Reading side-chain changes in a small helical binder against enolase

The target is enolase, in a form from Gammaproteobacteria, and the chain used here may be only one domain of the protein.

Target sequence: MGKKLHSSILPFWEKALNGHSNVKSWKKLDDREDYIYKIERHKGPDVIVLASDEYQYGLSSYYSRNELISKGAIIYMARPESNYSLDVSDAAKEEGVSIGVLKEVLGALNLDKHWLWDSKDRKERRKREEKN

Starting binder, which serves as the first working design: MSFEEKREEFESEFDYFLELFDDVMRRNPGDSERAMRRFMEWFETIMESFGFGDFREDFLEELERRYRRHHH

Co-folded model of the target and the binder:
């Protein structure tokens, strides 16, 4: 029940990849459990992206993640309403993995060491959460 | 290309946007304001990535209009 994405989510993501200026090509890998993409870029190494069907992505999901998701990979919050905690983003960063919503993932695809980058929205979120 | 021409090219996708929006709202009944905000942010990003950034507000208005029609 909770693992299936609405049928339009991946097609919209794929169309966004087709329109991305640094994406040369992409391919959806055959995997029984996960939606995994291998993305060839005009600039930078190939990137593995997991399109996660989680509503709220946290540490337990991260530490049980697909083995293909290693240094240089991106975890994409594929549901429009999904999110991730800052602590899982920080844990992934230490292993060279980015986690993000659509805007953050599209931005990260332009960067070589994308896990070192904080988006404007994420910087603002850190400030809000530090004040609490 | 004008907004009307882009809208026509995108006509079938609006049905899918509405279906996805309904799914998001149905799955988040106690959290509808947050879910709505997140969906609209996602939609704006999608429009920008498709090259429709100049018409982003026009597409948002069209989405809202179609949603009201479907739930009226």
């Amino acid at each position: 029940m909770g693992k299936k994405l609405h049928s339009s989510i991946l097609p919209f993501w794929e169309k966004a990849l087709n329109g991305h200026s640094n994406v040369k090509s992409w391919k959806k890998l055959d995997d029984r459990e996960d939606y995994i993409y291998k993305i060839e870029r005009h600039k930078g190494p190939d990137v593995i992206v997991l399109a996660s069907d989680e509503y709220q992505y946290g540490l337990s999901s991260y530490y049980s993640r697909n083995e293909l998701i290693s240094k240089g990979a991106i975890i994409y919050m594929a549901r429009p309403e999904s999110n991730y905690s800052l602590d899982v983003s920080d844990a992934a960063k230490e292993e060279g993995v980015s986690i993000g919503v659509l805007k953050e993932v599209l931005g990260a695809l332009n960067l070589d060491k994308h896990w070192l980058w904080d988006s404007k929205d994420r910087k603002e979120r850190r400030k809000r959460e530090e004040k609490n | 290309m004008s907004f009307e021409e882009k809208r026509e090219e995108f006509e079938s996708e609006f049905d899918y946007f509405l279906e996805l929006f309904d799914d998001v709202m149905r799955r988040n009944p106690g959290d509808s304001e947050r879910a709505m905000r997140r969906f609209m942010e996602w939609f704006e990003t999608i429009m920008e990535s498709f090259g429709f950034g100049d018409f982003r507000e026009d597409f948002l208005e069209e989405l809202e209009r179609r949603y009201r029609r479907h739930h009226h």

Every structure and every verdict on binding below is a computed estimate of interface quality, and no experiment stands behind any of them.

The first candidate carries S49Y. Introduced into this binder, S49Y is predicted to be a setback for binding. Ser49 sits late in the binder's second helix, where it packs on the target's Ala16. In the model, Tyr49 keeps that contact, adds Gly19, His20 and Leu106, and makes a hydrogen bond to the backbone of His20. Elsewhere, though, the binder's Arg27 loses its hydrogen bond to the target's Tyr55, and its Val24 no longer packs on Pro80. The larger aromatic ring may gain local contact at the expense of the rest of the interface. Ser49 stays in the working design.

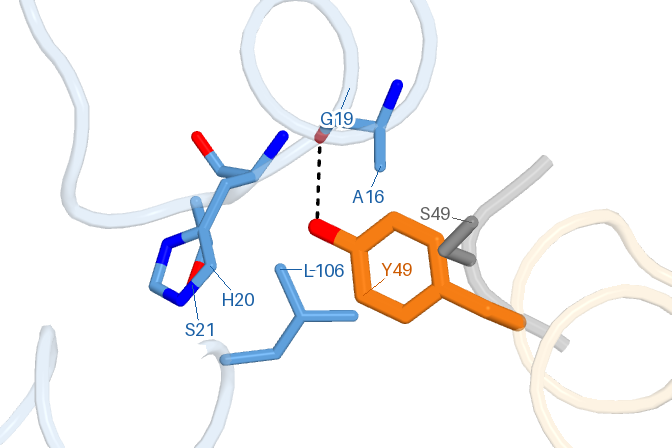
Close-up of S49Y, with the old side chain in gray, the new one in orange and the target's residues, including Ala16, His20 and Leu106, in blue. Dashes in these pictures mark polar contacts in a single prediction; some don't hold up in repeat predictions, and the text doesn't count them.

The next candidate is E13N/W42Y, which probably impairs binding, and the predicted loss is large. Glu13, in the first helix, packs on the target's Phe12 and forms a salt bridge with Lys15. Trp42, in the second helix, packs on Phe12, Pro80 and Leu102. The model gives no placement of this variant that can be trusted, so there are no new contacts to compare. Asparagine has neither glutamate's charge nor much greasy surface to offer Phe12, which may contribute, but the two replacements arrive together and the blame cannot be divided. Neither is kept.

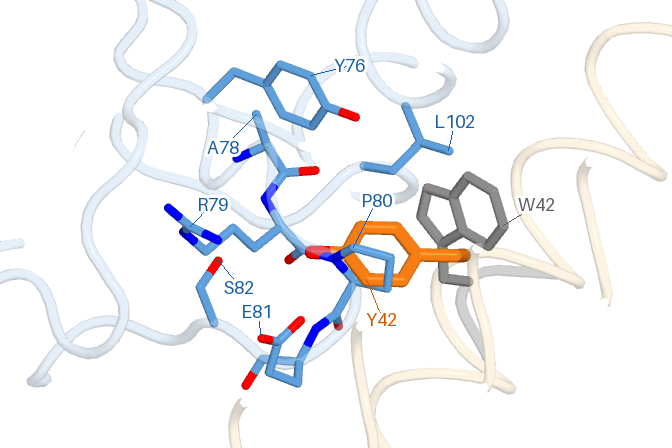
Close-up of W42Y, with the variant laid onto the earlier design's pose, near the target's Pro80 and Leu102.

Next comes F10Y/R38N. Predicted affinity after F10Y/R38N stands below that of the working design. Phe10, in the first helix, only grazes the target's Lys15, and Tyr10 has no lasting contact at all. Arg38, in the second helix, matters more on paper: its side chain hydrogen-bonds to the backbone of Pro80 and Ser82 and packs on Pro80 and Glu81. Asn38 reaches only Glu81, by packing and by a hydrogen bond to its backbone. The shorter side chain probably covers less of this loop, although the pair leaves each share of the loss unsettled. The working design is unchanged.

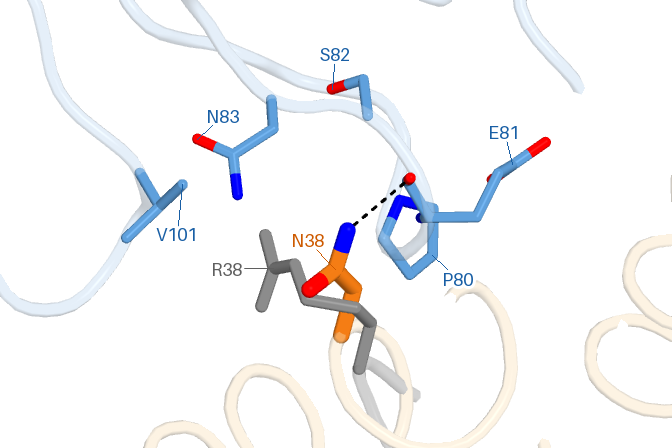
Close-up of R38N beside the target's loop residues Pro80, Glu81 and Ser82.

The following candidate is E19H/V24R: predicted binding deteriorates sharply versus the working design. Both positions lie in the first helix. Glu19 makes only slight contact with the target's His6, while Val24 packs on Pro80 and Glu81. No reliable placement comes out of the model for either new side chain. A plausible reading is that a long, charged arginine suits the surface at Pro80 less well than a compact, nonpolar valine, but the histidine at position 19 changes at the same time. Glu19 and Val24 both remain.

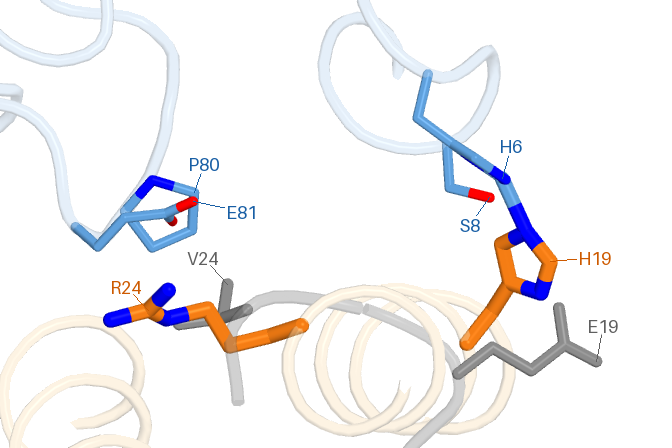
Close-up of V24R and E19H, with the target's His6, Pro80 and Glu81.

F17K is tried alone. It likely makes the binder, relative to the working design, a much looser one, by prediction. Phe17 is in the first helix and packs on the target's Phe12, one aromatic ring against another. With Lys17 the model no longer offers a dependable pose. Because this is a single replacement, the predicted loss belongs to it, and the likely reason is that a charged amine is a poor partner for the nonpolar Phe12. Phe17 is retained.

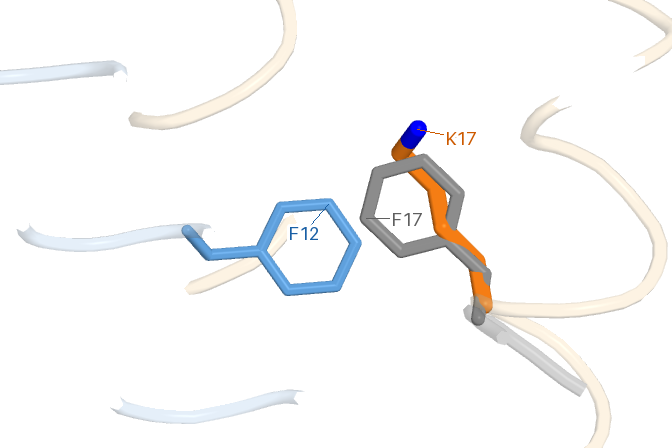
Close-up of F17K facing the target's Phe12.

F17V/V24K returns to two of these positions. Introduced into this binder, F17V/V24K is predicted to be a severe setback for binding. Val17 is still hydrophobic but much smaller than phenylalanine, so it has less to offer Phe12. Lys24 puts a positive charge where valine packs on Pro80 and Glu81. The pose is again too uncertain to show what either residue does. Lost hydrophobic surface at both sites would fit the result, but the pair does not reveal which replacement costs more. The working design stands.

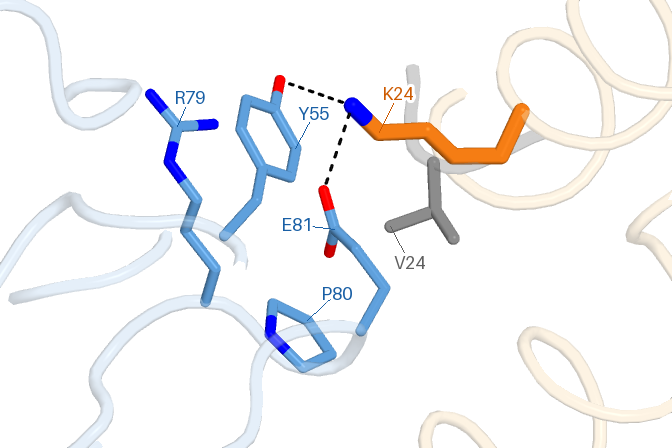
Close-up of V24K near the target's Tyr55, Arg79, Pro80 and Glu81.

The next candidate, R38E/F50M, probably impairs binding, again with a large predicted drop. Arg38 holds the target's loop through the backbone of Pro80 and Ser82. Phe50, near the end of the second helix, packs on Phe12, Lys15 and Ala16. No trustworthy placement is available for the variant. Glu38 reverses the charge beside the target's own Glu81, so repulsion there is a reasonable suspicion, while the effect of Met50 cannot be separated out. Both original residues stay.

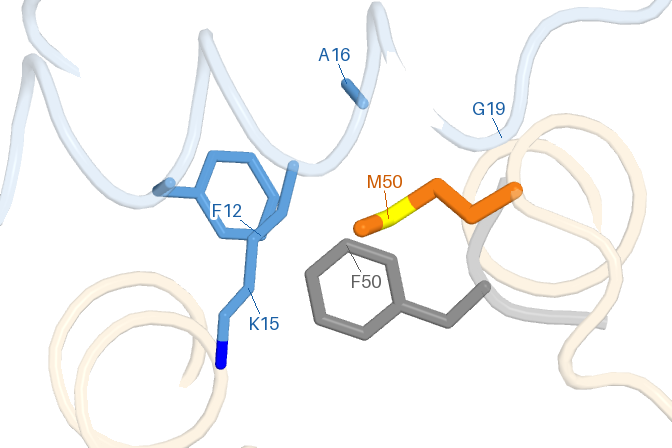
Close-up of F50M, with the target's Phe12, Lys15 and Ala16.

R27F/F39V follows. Predicted affinity after R27F/F39V stands well below that of the working design. Arg27, near the end of the first helix, packs on the target's Tyr55 and hydrogen-bonds to it, despite lying close to the like-charged Arg79. Phe39, in the second helix, packs on Pro80. In the variant, Phe27 packs on Tyr55 and Gln56 but cannot replace the hydrogen bond, and the smaller Val39 makes only weak contact with Pro80 and Glu81. The whole binder also settles in a different pose, so the loss cannot be pinned on one residue. Neither replacement is adopted.

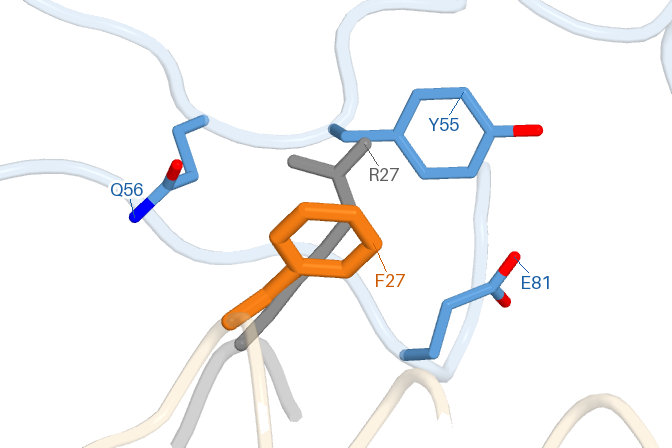
Close-up of R27F, with the old binder laid onto the new pose, near the target's Tyr55, Gln56 and Glu81.

V24H tests position 24 by itself: predicted binding deteriorates markedly versus the working design. Valine here packs on Pro80 and Glu81, and the model cannot place His24 with confidence. With no other replacement present, the predicted loss can be assigned to this one. Histidine is larger and more polar than valine, which probably makes it a worse match for the contact with Pro80. Val24 is kept.

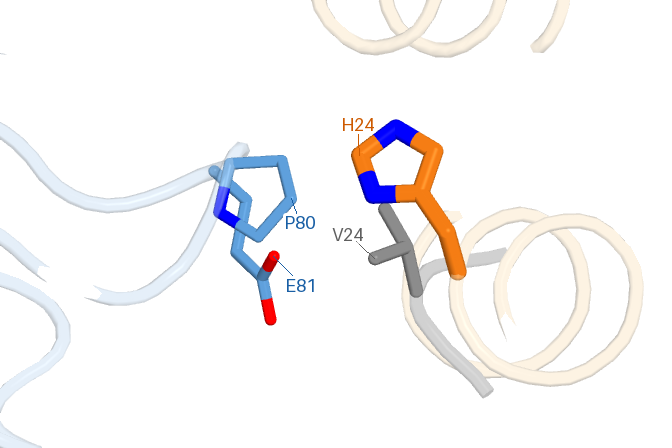
Close-up of V24H beside the target's Pro80 and Glu81.

F17M/S49Y likely makes the binder, relative to the working design, a looser one, according to the prediction. Met17 is flexible and hydrophobic, and it still packs on the target's Phe12. Tyr49 packs on Ala16, His20 and Leu106, and Arg38 gains contact with Val101. Against that, Val24 again loses its packing on Pro80. S49Y alone was also predicted to weaken binding, so the tyrosine may account for the result, and the pair says little about Met17 itself. The working design does not change.

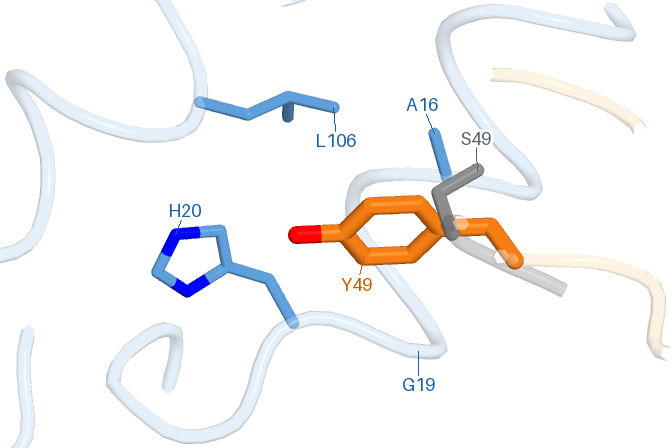
Close-up of S49Y, as made together with F17M, near the target's Ala16, His20 and Leu106.

L20I/S49W is next. Introduced into this binder, L20I/S49W is predicted to be a setback for binding. Leu20, in the middle of the first helix, packs on the target's His6, Ile9 and Pro80. Ile20 gives up Pro80 but touches His6, Ser8, Ile9 and Phe12. Trp49 packs on Ala16, His20 and Leu106 and hydrogen-bonds to the backbone of Ala16. Meanwhile Arg27 loses its hydrogen bond to Tyr55, and Phe50 loses its packing on Phe12. As with tyrosine at position 49, a bulky ring may bring contacts that do not pay for those lost, though Ile20 could share the blame. Both replacements are dropped.

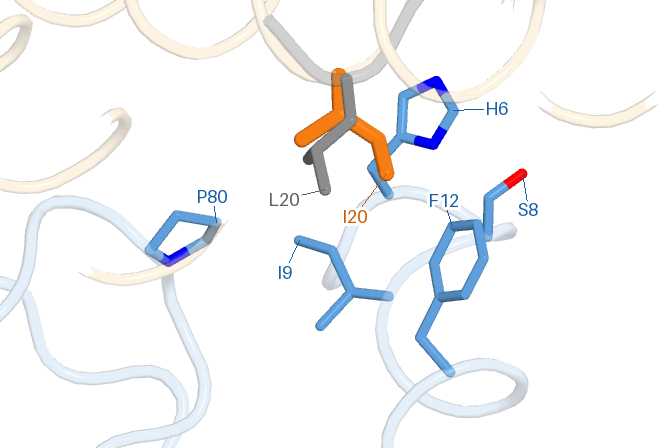
Close-up of L20I, with the target's His6, Ile9, Phe12 and Pro80.

T45Y probably impairs binding, and the predicted fall is steep. Thr45, in the second helix, packs on the target's Leu102 and Lys103. Tyr45 keeps both contacts and adds Leu106, so the immediate surroundings look richer. Two contacts vanish elsewhere: Val24 on Pro80 and Ser49 on Ala16. These changes do not fully explain so large a loss, though the extra bulk may disturb the fit. Thr45 remains.

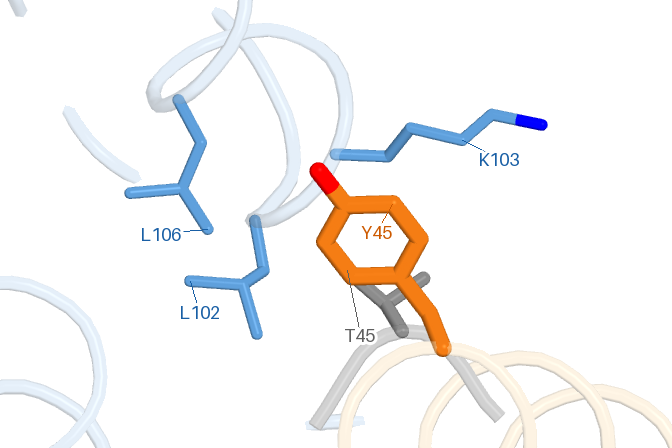
Close-up of T45Y, with the target's Leu102, Lys103 and Leu106.

The next candidate is L20Y/F50E, and its predicted affinity stands far below that of the working design. Tyr20 packs on His6, Ile9 and Pro80, just as leucine does. The clearer change is at position 50, where Glu50 still packs on Lys15 but abandons Phe12 and Ala16. Three first-helix residues, Tyr16, Asp23 and Val24, also lose packing on the target. Swapping a nonpolar ring for a charged side chain next to Phe12 is a likely contributor, though Tyr20 is not cleared. Leu20 and Phe50 both stay.

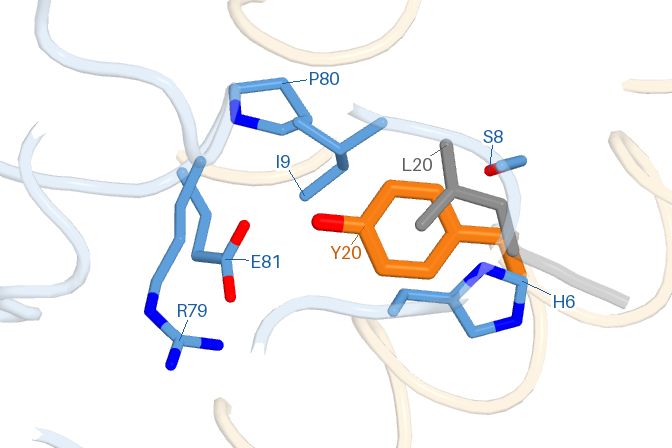
Close-up of L20Y among the target's His6, Ile9 and Pro80.

With N28S, predicted binding holds about steady versus the working design. Asn28 lies in the loop joining the two helices and has only marginal contact with the target's Glu81. Ser28, also small and polar, does much the same. Leu20 loses its packing on Pro80, with no clear predicted cost. A residue so lightly engaged probably has little influence on the interface. With no advantage to claim, the replacement is not carried forward.

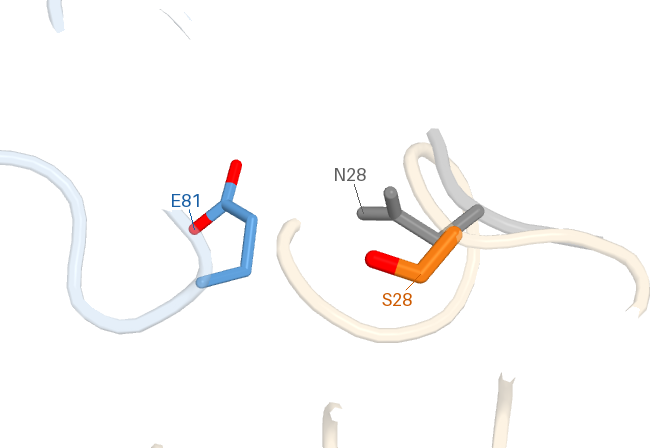
Close-up of N28S near the target's Glu81.

W42V likely makes the binder, relative to the working design, a far looser one, in the model's estimate. Trp42 spans Phe12, Pro80 and Leu102 on the target. Valine is hydrophobic too, but much smaller and not aromatic, and the model finds no pose for it worth trusting. The change stands alone, so the predicted loss is its own, and lost side-chain size is the likely reason. Trp42 is kept.

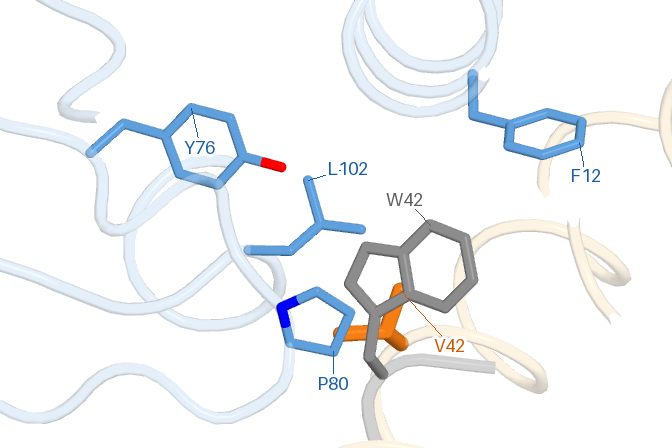
Close-up of W42V, with the target's Phe12, Pro80 and Leu102.

E13I/D23V comes next. Introduced into this binder, E13I/D23V is predicted to be a heavy setback for binding. Ile13 loses the salt bridge with Lys15 and has just a faint contact with Phe12. Asp23, further along the first helix, packs on His6, and Val23 holds no stable contact with the target. The binder's pose shifts as well. Weakened contact at both sites fits the outcome, but the replacements are not tested separately. The working design is still the starting one.

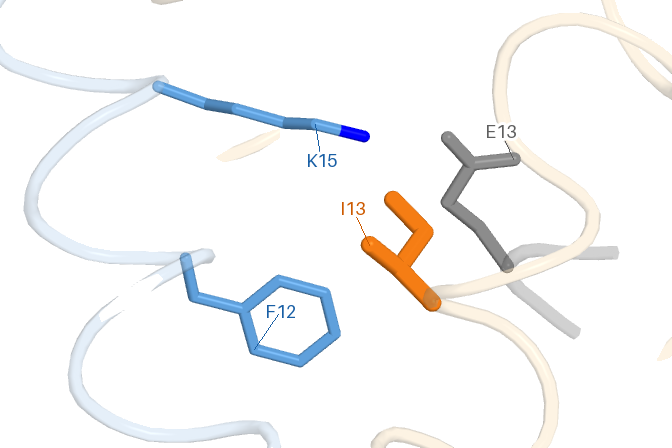
Close-up of E13I beside the target's Phe12 and Lys15.

Y16Q/L20M probably makes no real difference to binding, as predicted. Tyr16, in the first helix, packs on Phe12, and Gln16 does so too. Met20 keeps His6, Ile9 and Pro80 and adds Ser8 and Phe12. In exchange, Val24 loses Pro80 and Phe50 loses Ala16. Methionine's flexible, nonpolar side chain seems able to stand in for leucine here, though the pair could also hide small opposing effects. Neither replacement is carried forward.

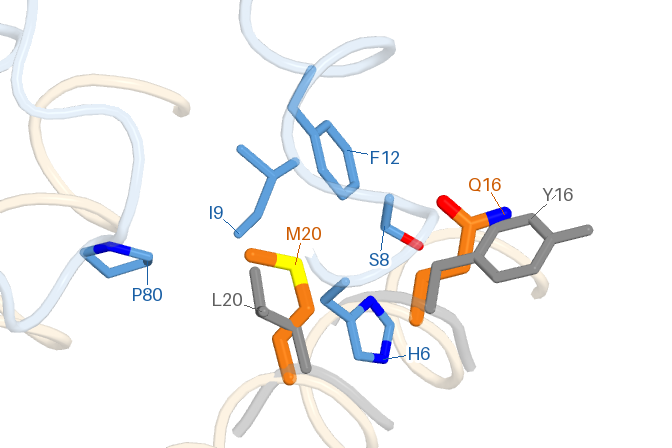
Close-up of L20M and Y16Q, with the target's His6, Ile9, Phe12 and Pro80.

W42Y/I46L is another pair in the second helix. Predicted affinity after W42Y/I46L stands above that of the working design. Tyr42 keeps Pro80 and Leu102 but gives up Phe12. Leu46 packs on Phe12 and Leu102, as isoleucine did, and Leu20 now reaches Phe12 as well. Tyrosine retains an aromatic ring at position 42, which may be why it is tolerated where valine was not. Since W42Y also appeared in the poorly predicted E13N/W42Y, the gain cannot be credited to it alone; Leu46 may be essential. Both replacements are carried forward, and this becomes the working design.

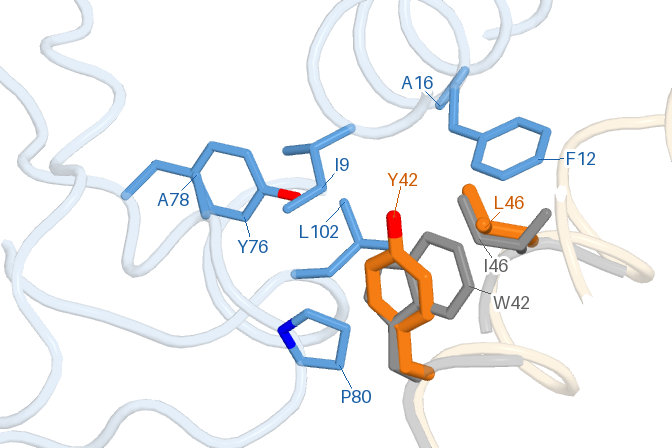
Close-up of W42Y and I46L, with the target's Phe12, Pro80 and Leu102.

E13Y is made on that new working design, and predicted binding improves over it. Just before the change, Glu13 forms a salt bridge with Lys15 but no longer packs on Phe12. Tyr13 gives up the charge pairing and packs on both Phe12 and Lys15. An aromatic side chain probably suits this spot because it can cover the target's ring and the nonpolar part of its lysine together. This is a single replacement, so the predicted gain is its own in this background. E13Y is carried forward.

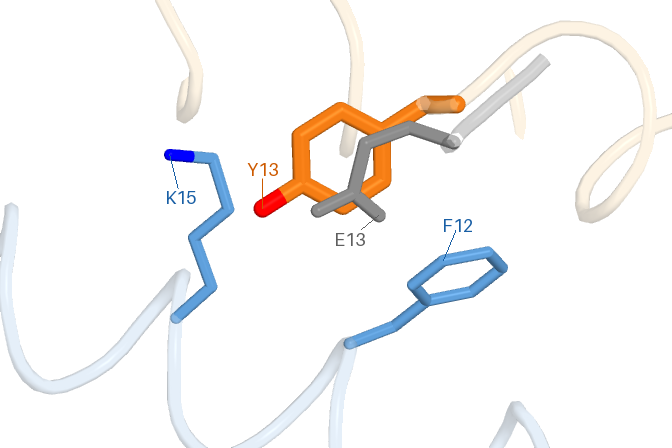
Close-up of E13Y, with the target's Phe12 and Lys15.

The best design overall therefore combines W42Y, I46L and E13Y, and it is predicted to bind better than the starting binder.

Final binder: MSFEEKREEFESYFDYFLELFDDVMRRNPGDSERAMRRFMEYFETLMESFGFGDFREDFLEELERRYRRHHH

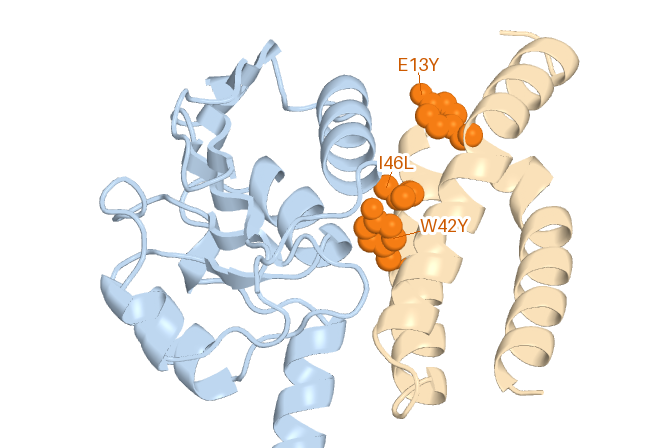
The whole final complex, with the target in pale blue, the binder in pale orange and the side chains that differ from the start, Tyr13, Tyr42 and Leu46, as orange spheres near target residues such as Phe12, Lys15 and Leu102.

What this target seems to want, first of all, is a nonpolar, largely aromatic surface around its Phe12. In the final model, the binder's Tyr13, Tyr16, Phe17, Leu20, Tyr42, Leu46 and Phe50 all pack there. The predictions favor phenylalanine over lysine at position 17, and tyrosine over glutamate at position 13. Losing the salt bridge from position 13 is not fatal, and the final model pairs Glu9 with Lys15 instead. At position 42 an aromatic residue looks advisable: valine alone fares very badly, while tyrosine succeeds together with Leu46.

The loop around Pro80 and Glu81 asks for something different. Position 24 favors compact, nonpolar valine: histidine alone is predicted to be very harmful, and the pairs carrying arginine or lysine do no better. Arginine at position 38 appears valuable for its hydrogen bonds to the loop's backbone, and Arg27 for its bond to Tyr55, though both were changed only alongside other residues. Phe39 and Phe50 also look worth keeping, with the same reservation. Position 20 accepts leucine and perhaps methionine.

The predictions advise against adding bulk at positions 45 and 49, even when it brings new local contacts. Position 28 looks permissive, at least toward serine. The broader lesson is to judge a replacement by the whole interface, because a side chain that touches more of the target can still leave the complex predicted to be weaker.